Client: The target is apoptosis-associated speck-like protein containing a CARD.

Target sequence: MKVGVPVKINCNMLIYKTNTAFLTLHVYLIPCDPGLQQELNRRQLSSGYRAIQKPHPEKSLKMGDRFILTADLDDAKIYPENLKLRYKSRFPNFFEVYIKKPDTDFMLSLAQKNERQPVWTREIRKDEYQSTGHKQVEHFVDKHQCDLIARVCNTGPILDNLLREGVIQQEDYDTIGTIPTTQERMRKLYSGPLKAGGQAAKDVFFRILEEKESFLVADIKRRES

Starting minibinder: NLHLKKIIRVMEEIIRLMKQILEVQKKMKKVSKDSDEYLDLKKEFYNLRREWLDAVDEYEALQ

Modelled complex:
């Protein structure tokens, strides 16, 4: 192995809201390691902290580099000043973000210590840190299954697109296509391919619903508010 | 023997930093969370924690 070759890895940014009176976030930069992420999340949940989900950095990052987290709020205090990216650290590093009077959406940015351009920038919305802490991870299509079964009419194009995207196979497409009612087509879709395909299949299905049943999806979303 | 001497120095630094962290934590418990002193202590705590983690990394690299 050649000495001095930089090691770049995919990383996760994990954000947890603590239970304090003033807004306090713990922001972790860790290697993409399912075991490490699972253990960290277990510890945060046992402390009663709530995750704020954001997309992770898109580029791989260099091990051993130092990073600075900033916010576009004058009154945000962020400690420590920089953190080193560590692989397989037993004690993951984190930034604490402290805001006495949070009243707006704000941006968090992560940059390498000696670089101006950030590698990761994400918005933290007011409703994300002021919520009751209820992040039910129930998928929209599961939450509204009864409404969708009863009200979706445009099953032909939906099945066409599910086949194209690989959510259902030709056998399922043909079988469901023989069913004369939309309600029973939807029931079969839920009991079979959507159940088997998990969250990924449901994500695709939701995107198709947004396109093919746009008014229905908008109406259901409006009633949730 | 020089290697062992370096390991001992890093271990001593880790212990020293742990003691400093505990002292800062004790002070933080006695001060109002609304005060400027609390924010100064918080800054000190996280900087010490970073130094402590860097020392732990150095210790592990010497093994």
């Amino acid at each position: 192995m050649k000495v001095g070759v930089p090691v770049k890895i995919n990383c996760n940014m994990l954000i947890y809201k603590t239970n304090t009176a003033f807004l306090t976030l713990h922001v972790y930069l860790i290697p993409c390691d399912p075991g490490l992420q699972q253990e960290l999340n277990r510890r945060q949940l046992s402390s009663g902290y709530r995750a704020i989900q954001k997309p992770h950095p898109e580029k791989s990052l260099k091990m051993g580099d130092r990073f600075i987290l900033t916010a576009d709020l004058d009154d945000a205090k962020i400690y420590p000043e920089n953190l080193k990216l560590r692989y397989k650290s037993r004690f993951p590093n984190f930034f604490e973000v402290y805001i006495k009077k949070p009243d707006t959406d704000f941006m968090l940015s992560l940059a390498q210590k000696n670089e101006r351009q950030p590698v990761w920038t994400r918005e933290i919305r007011k409703d994300e840190y002021q919520s009751t802490g209820h992040k039910q991870v129930e998928h929209f299509v599961d939450k509204h299954q009864c409404d969708l079964i009863a009200r979706v009419c445009n099953t032909g194009p939906i099945l066409d697109n599910l086949l194209r995207e690989g959510v259902i196979q030709q056998e399922d497409y043909d079988t469901i296509g023989t069913i004369p009612t939309t309600q029973e087509r939807m029931r079969k879709l839920y009991s079979g391919p959507l159940k088997a395909g998990g969250q990924a299949a449901k994500d695709v299905f939701f995107r198709i619903l947004e396109e093919k049943e746009s008014f229905l999806v908008a109406d259901i979303k409006r009633r949730e508010s | 023997n020089l290697h062992l001497k370096k390991i001992i120095r890093v271990m001593e630094e880790i212990i020293r930093l742990m003691k400093q962290i505990l002292e800062v934590q004790k002070k933080m418990k006695k001060v109002s969370k609304d005060s400027d002193e609390y924010l100064d202590l918080k800054k000190e705590f996280y900087n010490l924690r970073r130094e402590w983690l860097d020392a732990v990394d150095e210790y592990e690299a010497l093994q």

Consultant: Every structure and binding verdict here comes from computational prediction, not measurement.

Client: Imagine a variant with only K33Y. The binder's K33 sits in a loop and just grazes target F22 and Y98. How would its affinity compare?

Consultant: Its predicted affinity is higher, so it becomes the reference, the design that further substitutions build on. Y33 rests against target F22. Binder K42 also gains contact with target Y79, and binder R50 hydrogen-bonds to the target's N82 backbone, while binder L53 leaves target N93. The benefit may come from removing the lysine as much as from adding a ring.

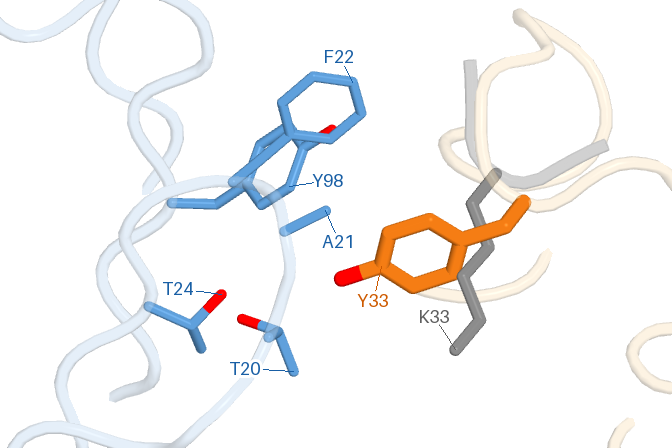
K33Y beside target F22 and Y98, with the old side chain gray, the new one orange and target residues blue. Throughout, dashed lines are the polar contacts of just the one model drawn; the text goes by what most predictions agree on, which may be fewer bonds.

Client: Categorise L39Y/K43Y/D57T: affinity-enhancing, reducing or neutral? In the binder's second helix, L39 touches target Y98, K43 touches target Y79, and D57 forms salt bridges with target K84 and R86.

Consultant: Strongly affinity-reducing, by prediction. No reliable binding pose emerges. Crowding by the tyrosines and loss of the negative charge are both plausible causes.

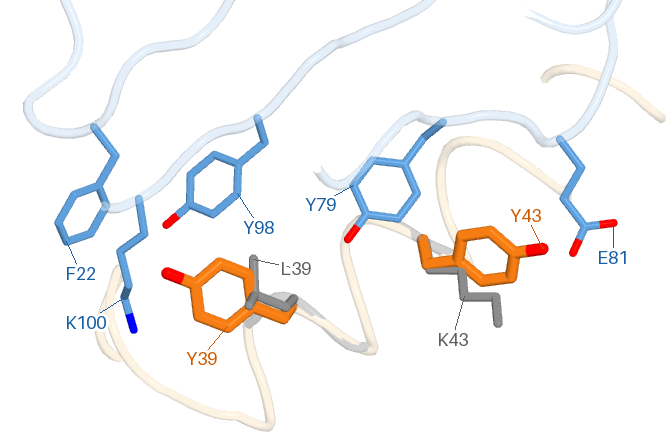
K43Y and L39Y laid onto the reference pose, near target Y79 and Y98.

Client: Binder R49, in the same helix, hydrogen-bonds to the target's P92 backbone and lies against its F94. Would R49M lose grip?

Consultant: Yes, its grip is predicted to loosen greatly, leaving its placement uncertain. Methionine is long but cannot donate a side-chain hydrogen bond, which suggests that arginine's charged tip matters.

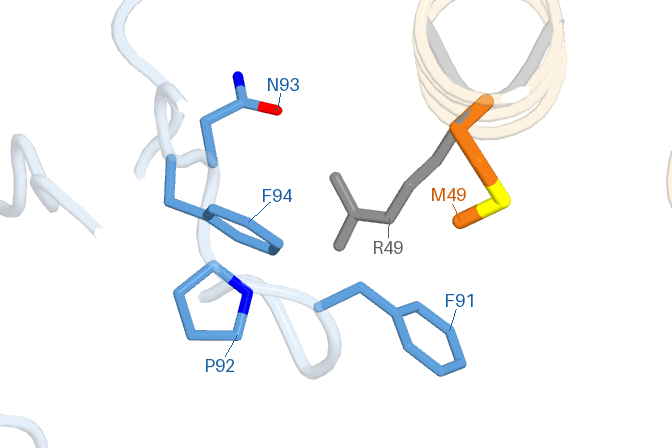
R49M laid onto the reference pose, near target P92 and F94.

Client: What is your verdict on K43Q/R49Y/D57E: help, hindrance or neither? The original residues meet target Y79, P92 and F94, and the basic pair K84 and R86.

Consultant: A major predicted hindrance, with no dependable pose. Glutamate keeps the charge at binder position 57, so losing R49 is a natural suspect, though the substitutions cannot be separated.

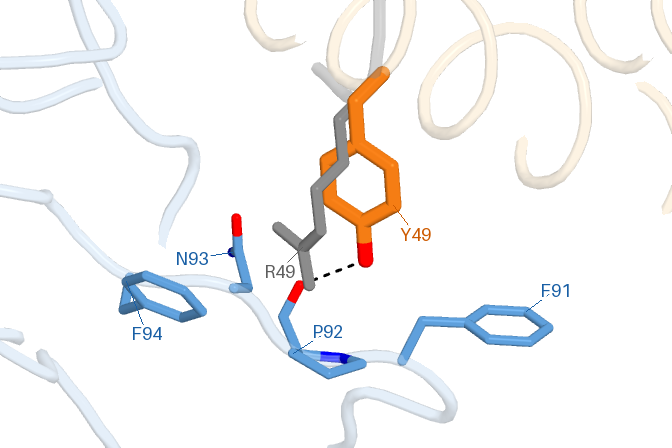
R49Y with target F91, P92, N93 and F94.

Client: Would you expect Y33Q, replacing the binder loop's ring against target F22, to destabilise the complex?

Consultant: No, predicted stability stays about the same, and the reference keeps Y33. Glutamine only brushes target F22 and Y98, as lysine did, so ring packing alone does not explain the earlier gain.

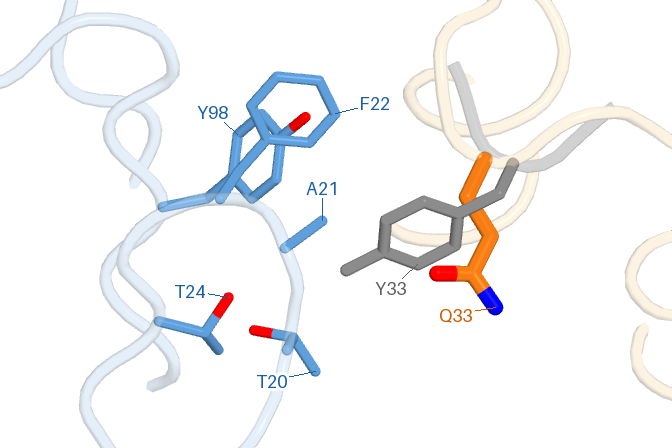
Y33Q near target F22 and Y98.

Client: Imagine L39I/L53R/D57S. Binder L39 touches target Y98, L53 lies against target R86 and F91, and D57 pairs with target K84 and R86. How would affinity compare?

Consultant: It is predicted to be far lower than the reference's, and the binder finds no convincing position. Adding a positive charge while removing a negative one beside target R86 could be repulsive.

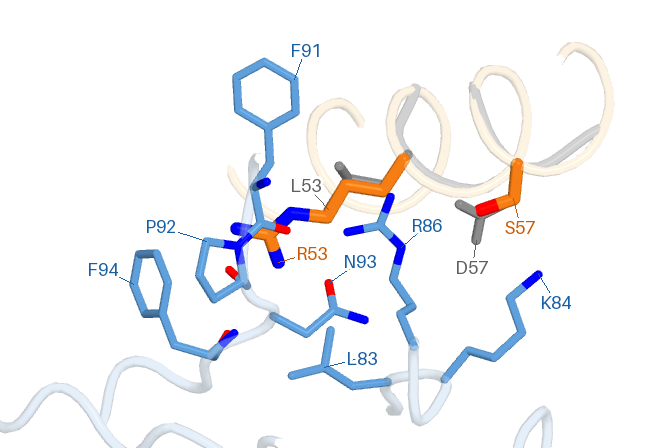
L53R and D57S laid onto the reference pose, near target K84, R86 and F91.

Client: How would you categorise R50K/D54T/D57F? Binder R50 touches target P80 and N82, close to the similarly charged target R66. Binder D54 pairs with that arginine, and D57 with target K84 and R86.

Consultant: As sharply affinity-reducing in the prediction, without a trustworthy pose. Stripping both aspartates from opposite a basic patch probably costs electrostatic attraction, although R50K may contribute.

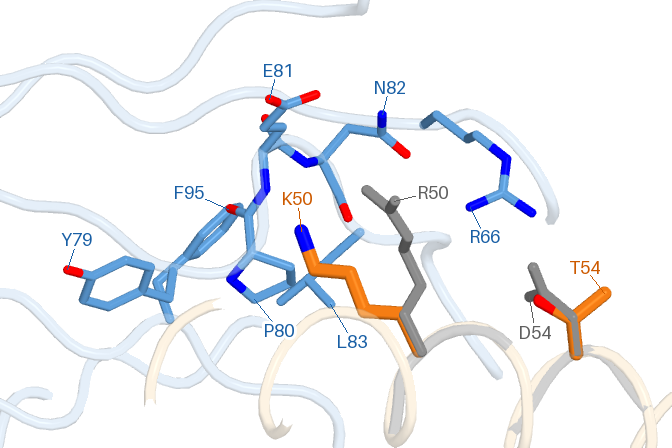
R50K and D54T laid onto the reference pose, near target R66, P80 and N82.

Client: Would L39Y/R49H/D57E lose grip? It changes the binder's leucine on target Y98, its arginine on target P92 and F94, and its aspartate by target K84 and R86.

Consultant: Yes, the modelled grip is much looser, and no clear arrangement emerges. Histidine lacks arginine's reach and is usually uncharged, which may matter, but either accompanying substitution could also hurt.

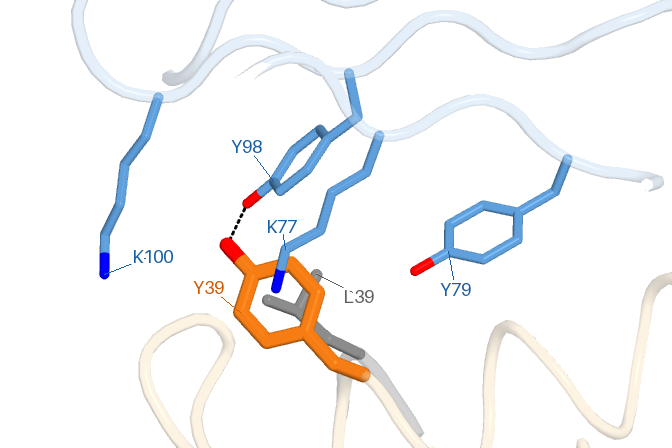
L39Y with target Y79, Y98 and K100.

Client: Binder W52, in the second helix, leans on target F91. Is W52Y a help, a hindrance or neither?

Consultant: A predicted hindrance. Y52 makes no lasting target contact. Binder R49 and L53 shift to target N93, giving up the P92 hydrogen bond and R86 contact respectively, and binder R50 picks up target L83. Tryptophan's larger ring system seems needed to reach F91.

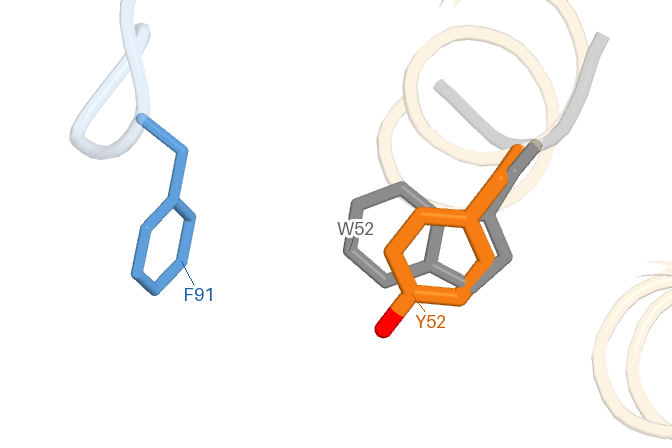
W52Y beside target F91.

Client: Would Y46E/L53V/D57N destabilise the complex? Midway along the second helix, binder Y46 nestles among target Y79, P80, F94 and E96, hydrogen-bonding to E96. Binder L53 touches target R86 and F91, and D57 bridges to target K84 and R86.

Consultant: Yes, severe destabilisation is predicted, with the pose unresolved. An acid replaces a ring, a hydrophobic side chain shortens and a charge disappears, and any of these could contribute.

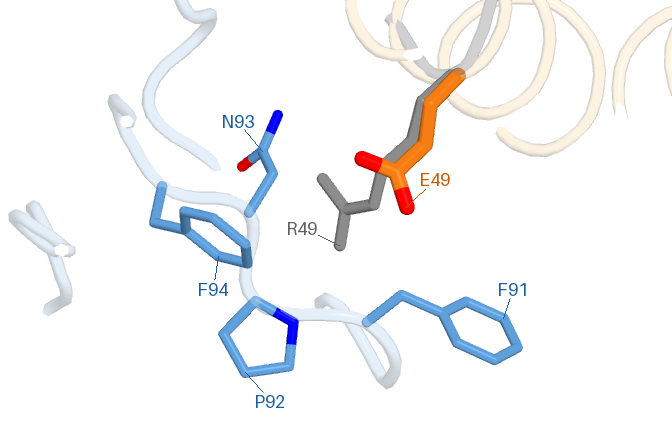
R49E with target F91, P92, N93 and F94.

Client: That passes over R49E, which precedes Y46E/L53V/D57N. Imagine reversing only the charge of the binder arginine that meets target P92 and F94. How would affinity compare?

Consultant: Predicted affinity is far lower, with no credible pose. Like methionine, glutamate cannot donate a hydrogen bond to a backbone carbonyl, which supports a specific role for arginine.

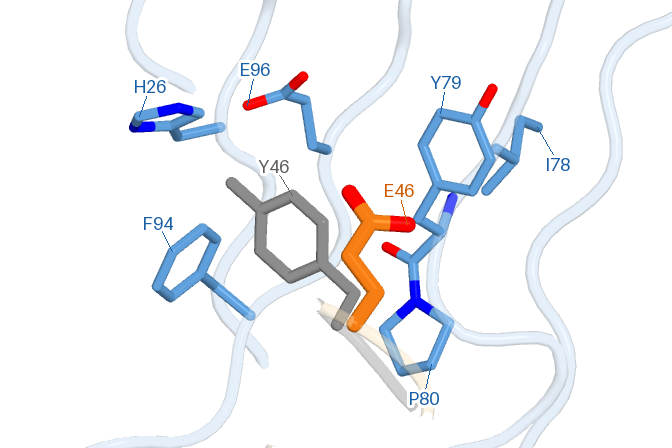
Y46E from Y46E/L53V/D57N laid onto the reference pose, near target Y79, P80, F94 and E96.

Client: Categorise Y46L/R49H/D54W. The binder's original tyrosine bonds to target E96, its arginine to target P92, and its aspartate to target R66.

Consultant: Strongly affinity-reducing, as computed, and the binder cannot be placed with confidence. Each of those polar interactions is at risk, so no single substitution takes the blame.

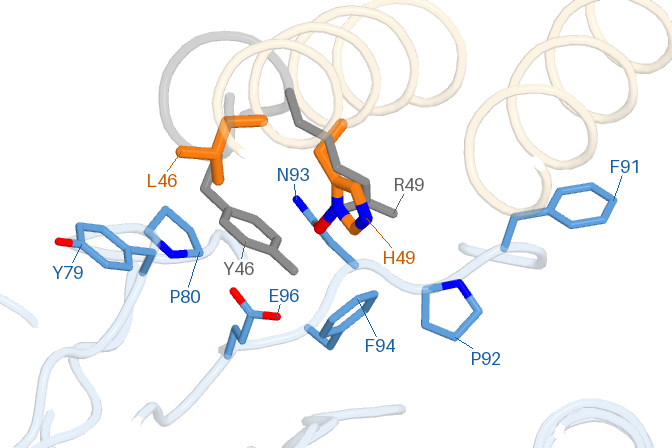
Y46L and R49H with target Y79, P92, F94 and E96.

Client: Binder D57 pairs with target K84 and R86 near the end of the second helix. Would D57P lose grip?

Consultant: Yes, its grip is expected to loosen. Proline loses those salt bridges and only skims target R86, although binder D54 now pairs with it. Binder R49 and L53 trade their P92 bond and R86 contact for target N93. The lost charge and proline's tendency to disrupt helices are both likely costs.

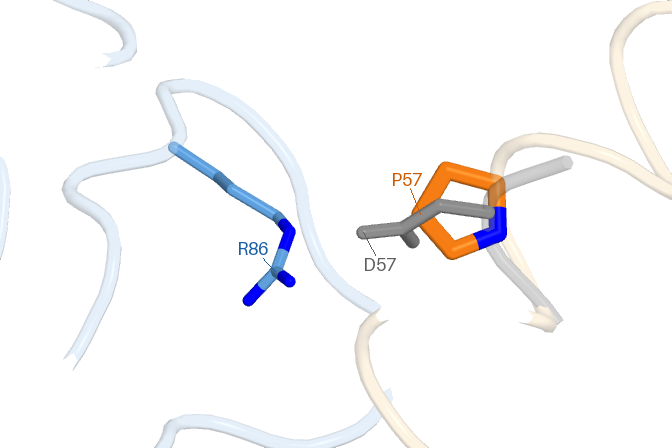
D57P beside target R86, with the old binder laid onto the new pose.

Client: What is your verdict on R50W? Binder R50 touches target P80 and bonds to the target's N82 backbone, but sits near the positive target R66.

Consultant: A large hindrance, by prediction, with no settled pose. Tryptophan removes the like charge, but its rigid bulk may not fit this spot.

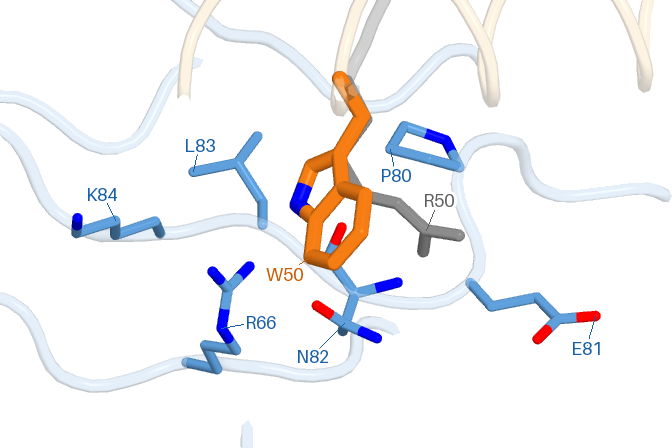
R50W with target R66, P80, N82 and L83.

Client: Would you expect L53V alone, shortening the binder side chain against target R86 and F91, to destabilise the complex?

Consultant: Yes, the complex is predicted to be less stable. V53 still touches target R86 but loses F91, while binder R50 gains target L83. Valine probably lacks the reach, and its branching near the backbone suits helices less well.

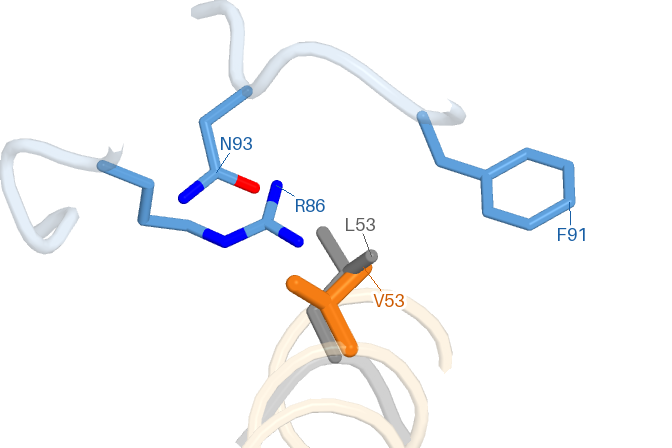
L53V with target R86, F91 and N93.

Client: Imagine Y46E by itself, replacing the binder ring among target Y79, P80, F94 and E96. How would affinity compare?

Consultant: Computed affinity is far below the reference's, and the pose is uncertain. Glutamate presumably sacrifices ring packing while bringing a negative charge up to target E96.

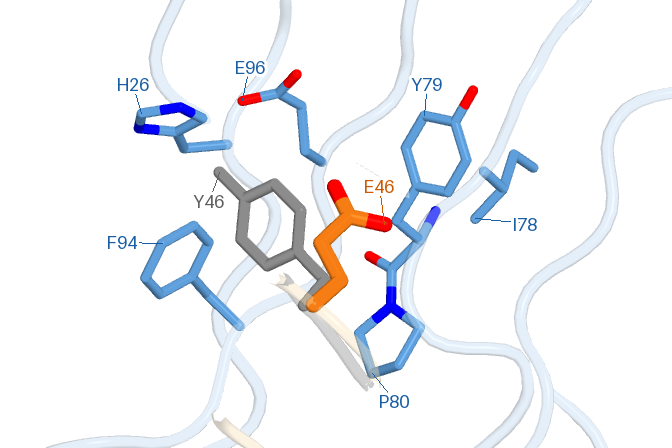
Y46E laid onto the reference pose, near target Y79, P80, F94 and E96.

Client: Binder E60, late in the second helix, has no persistent target contact. Which category does E60D fall into?

Consultant: Affinity-neutral in the prediction, so E60 stays. D60 forms a salt bridge with target R90, and binder D54 with target R86, but binder R49 leaves target F94 and binder L53 leaves target R86. The gains and losses may cancel.

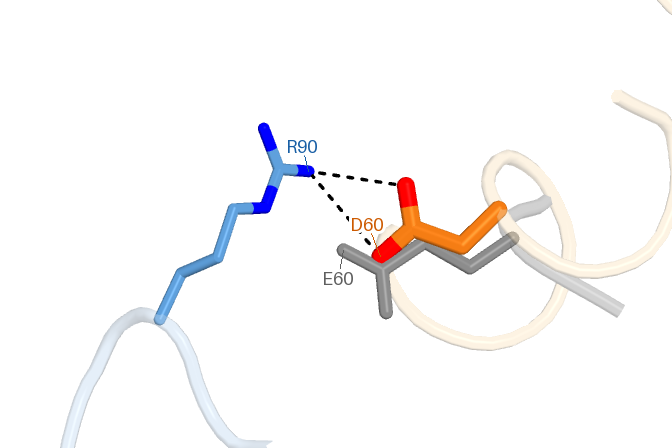
E60D beside target R90.

Client: Would Y38W/Y46H/R50Q lose grip? In the binder's second helix, Y38 has no consistent target contact, Y46 sits among target Y79, P80, F94 and E96, and R50 meets target P80 and N82 near R66.

Consultant: No, its predicted grip tightens greatly, and it becomes the reference. W38 reaches target F22 and Y98. H46 keeps tyrosine's contacts, including the hydrogen bond to target E96. Q50 touches target P80 and L83 and hydrogen-bonds to target N93, as binder R49 now does too. Binder Y33 gains target T20, and binder K42 moves from target Y79 to Y98. Added aromatic packing and relief of repulsion near R66 are plausible reasons, but no variant isolates any of these substitutions.

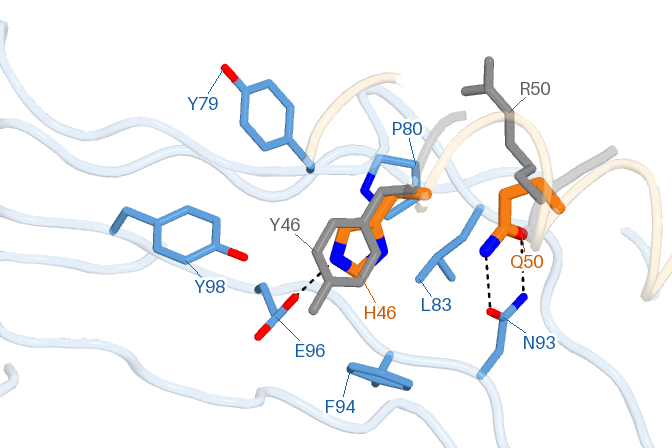
Y46H and R50Q with target Y79, P80, L83, N93, F94 and E96.

Client: Which design is best overall?

Consultant: The one carrying K33Y/Y38W/Y46H/R50Q. Its interface is confidently modelled, and it is predicted to bind far better than the start.

Final sequence: NLHLKKIIRVMEEIIRLMKQILEVQKKMKKVSYDSDEWLDLKKEFHNLRQEWLDAVDEYEALQ

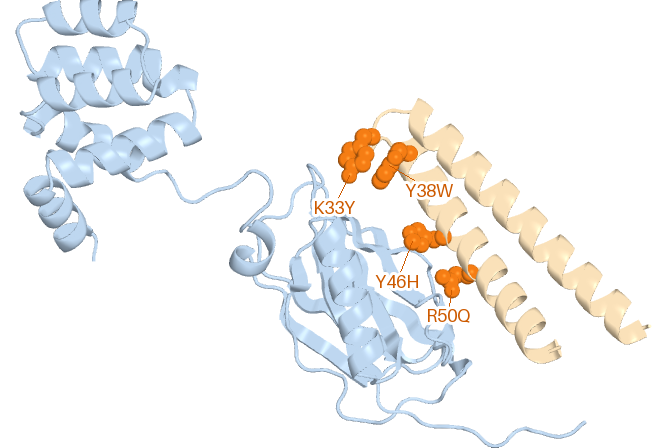
The whole final complex, with the target pale blue, the binder pale orange and side chains that differ from the start as orange spheres.

Client: What does this target want from a binder?

Consultant: The predictions favor a helix that matches the target's exposed aromatic residues along its length and its basic patch at one end. In the middle, binder position 46 suits a hydrogen-bonding ring, tyrosine or histidine, facing target E96. Position 49 favors arginine, reaching target P92, N93 and F94. Binder W52 and L53 supply enough hydrophobic reach to cover target F91.

Acidic side chains at binder positions 54, 57 and 60 complement target R66, K84, R86, K88 and R90, with either acid tolerated at 60. At the other end, binder Y33, W38 and L39 cover target F22 and Y98, while binder K42 pairs with target E96. Glutamine does about as well at 33, and W38, H46 and Q50 are supported only as a set.

The predictions argue against glutamate at binder position 46, replacing R49, tryptophan at 50, smaller side chains at 52 or 53, and proline at 57.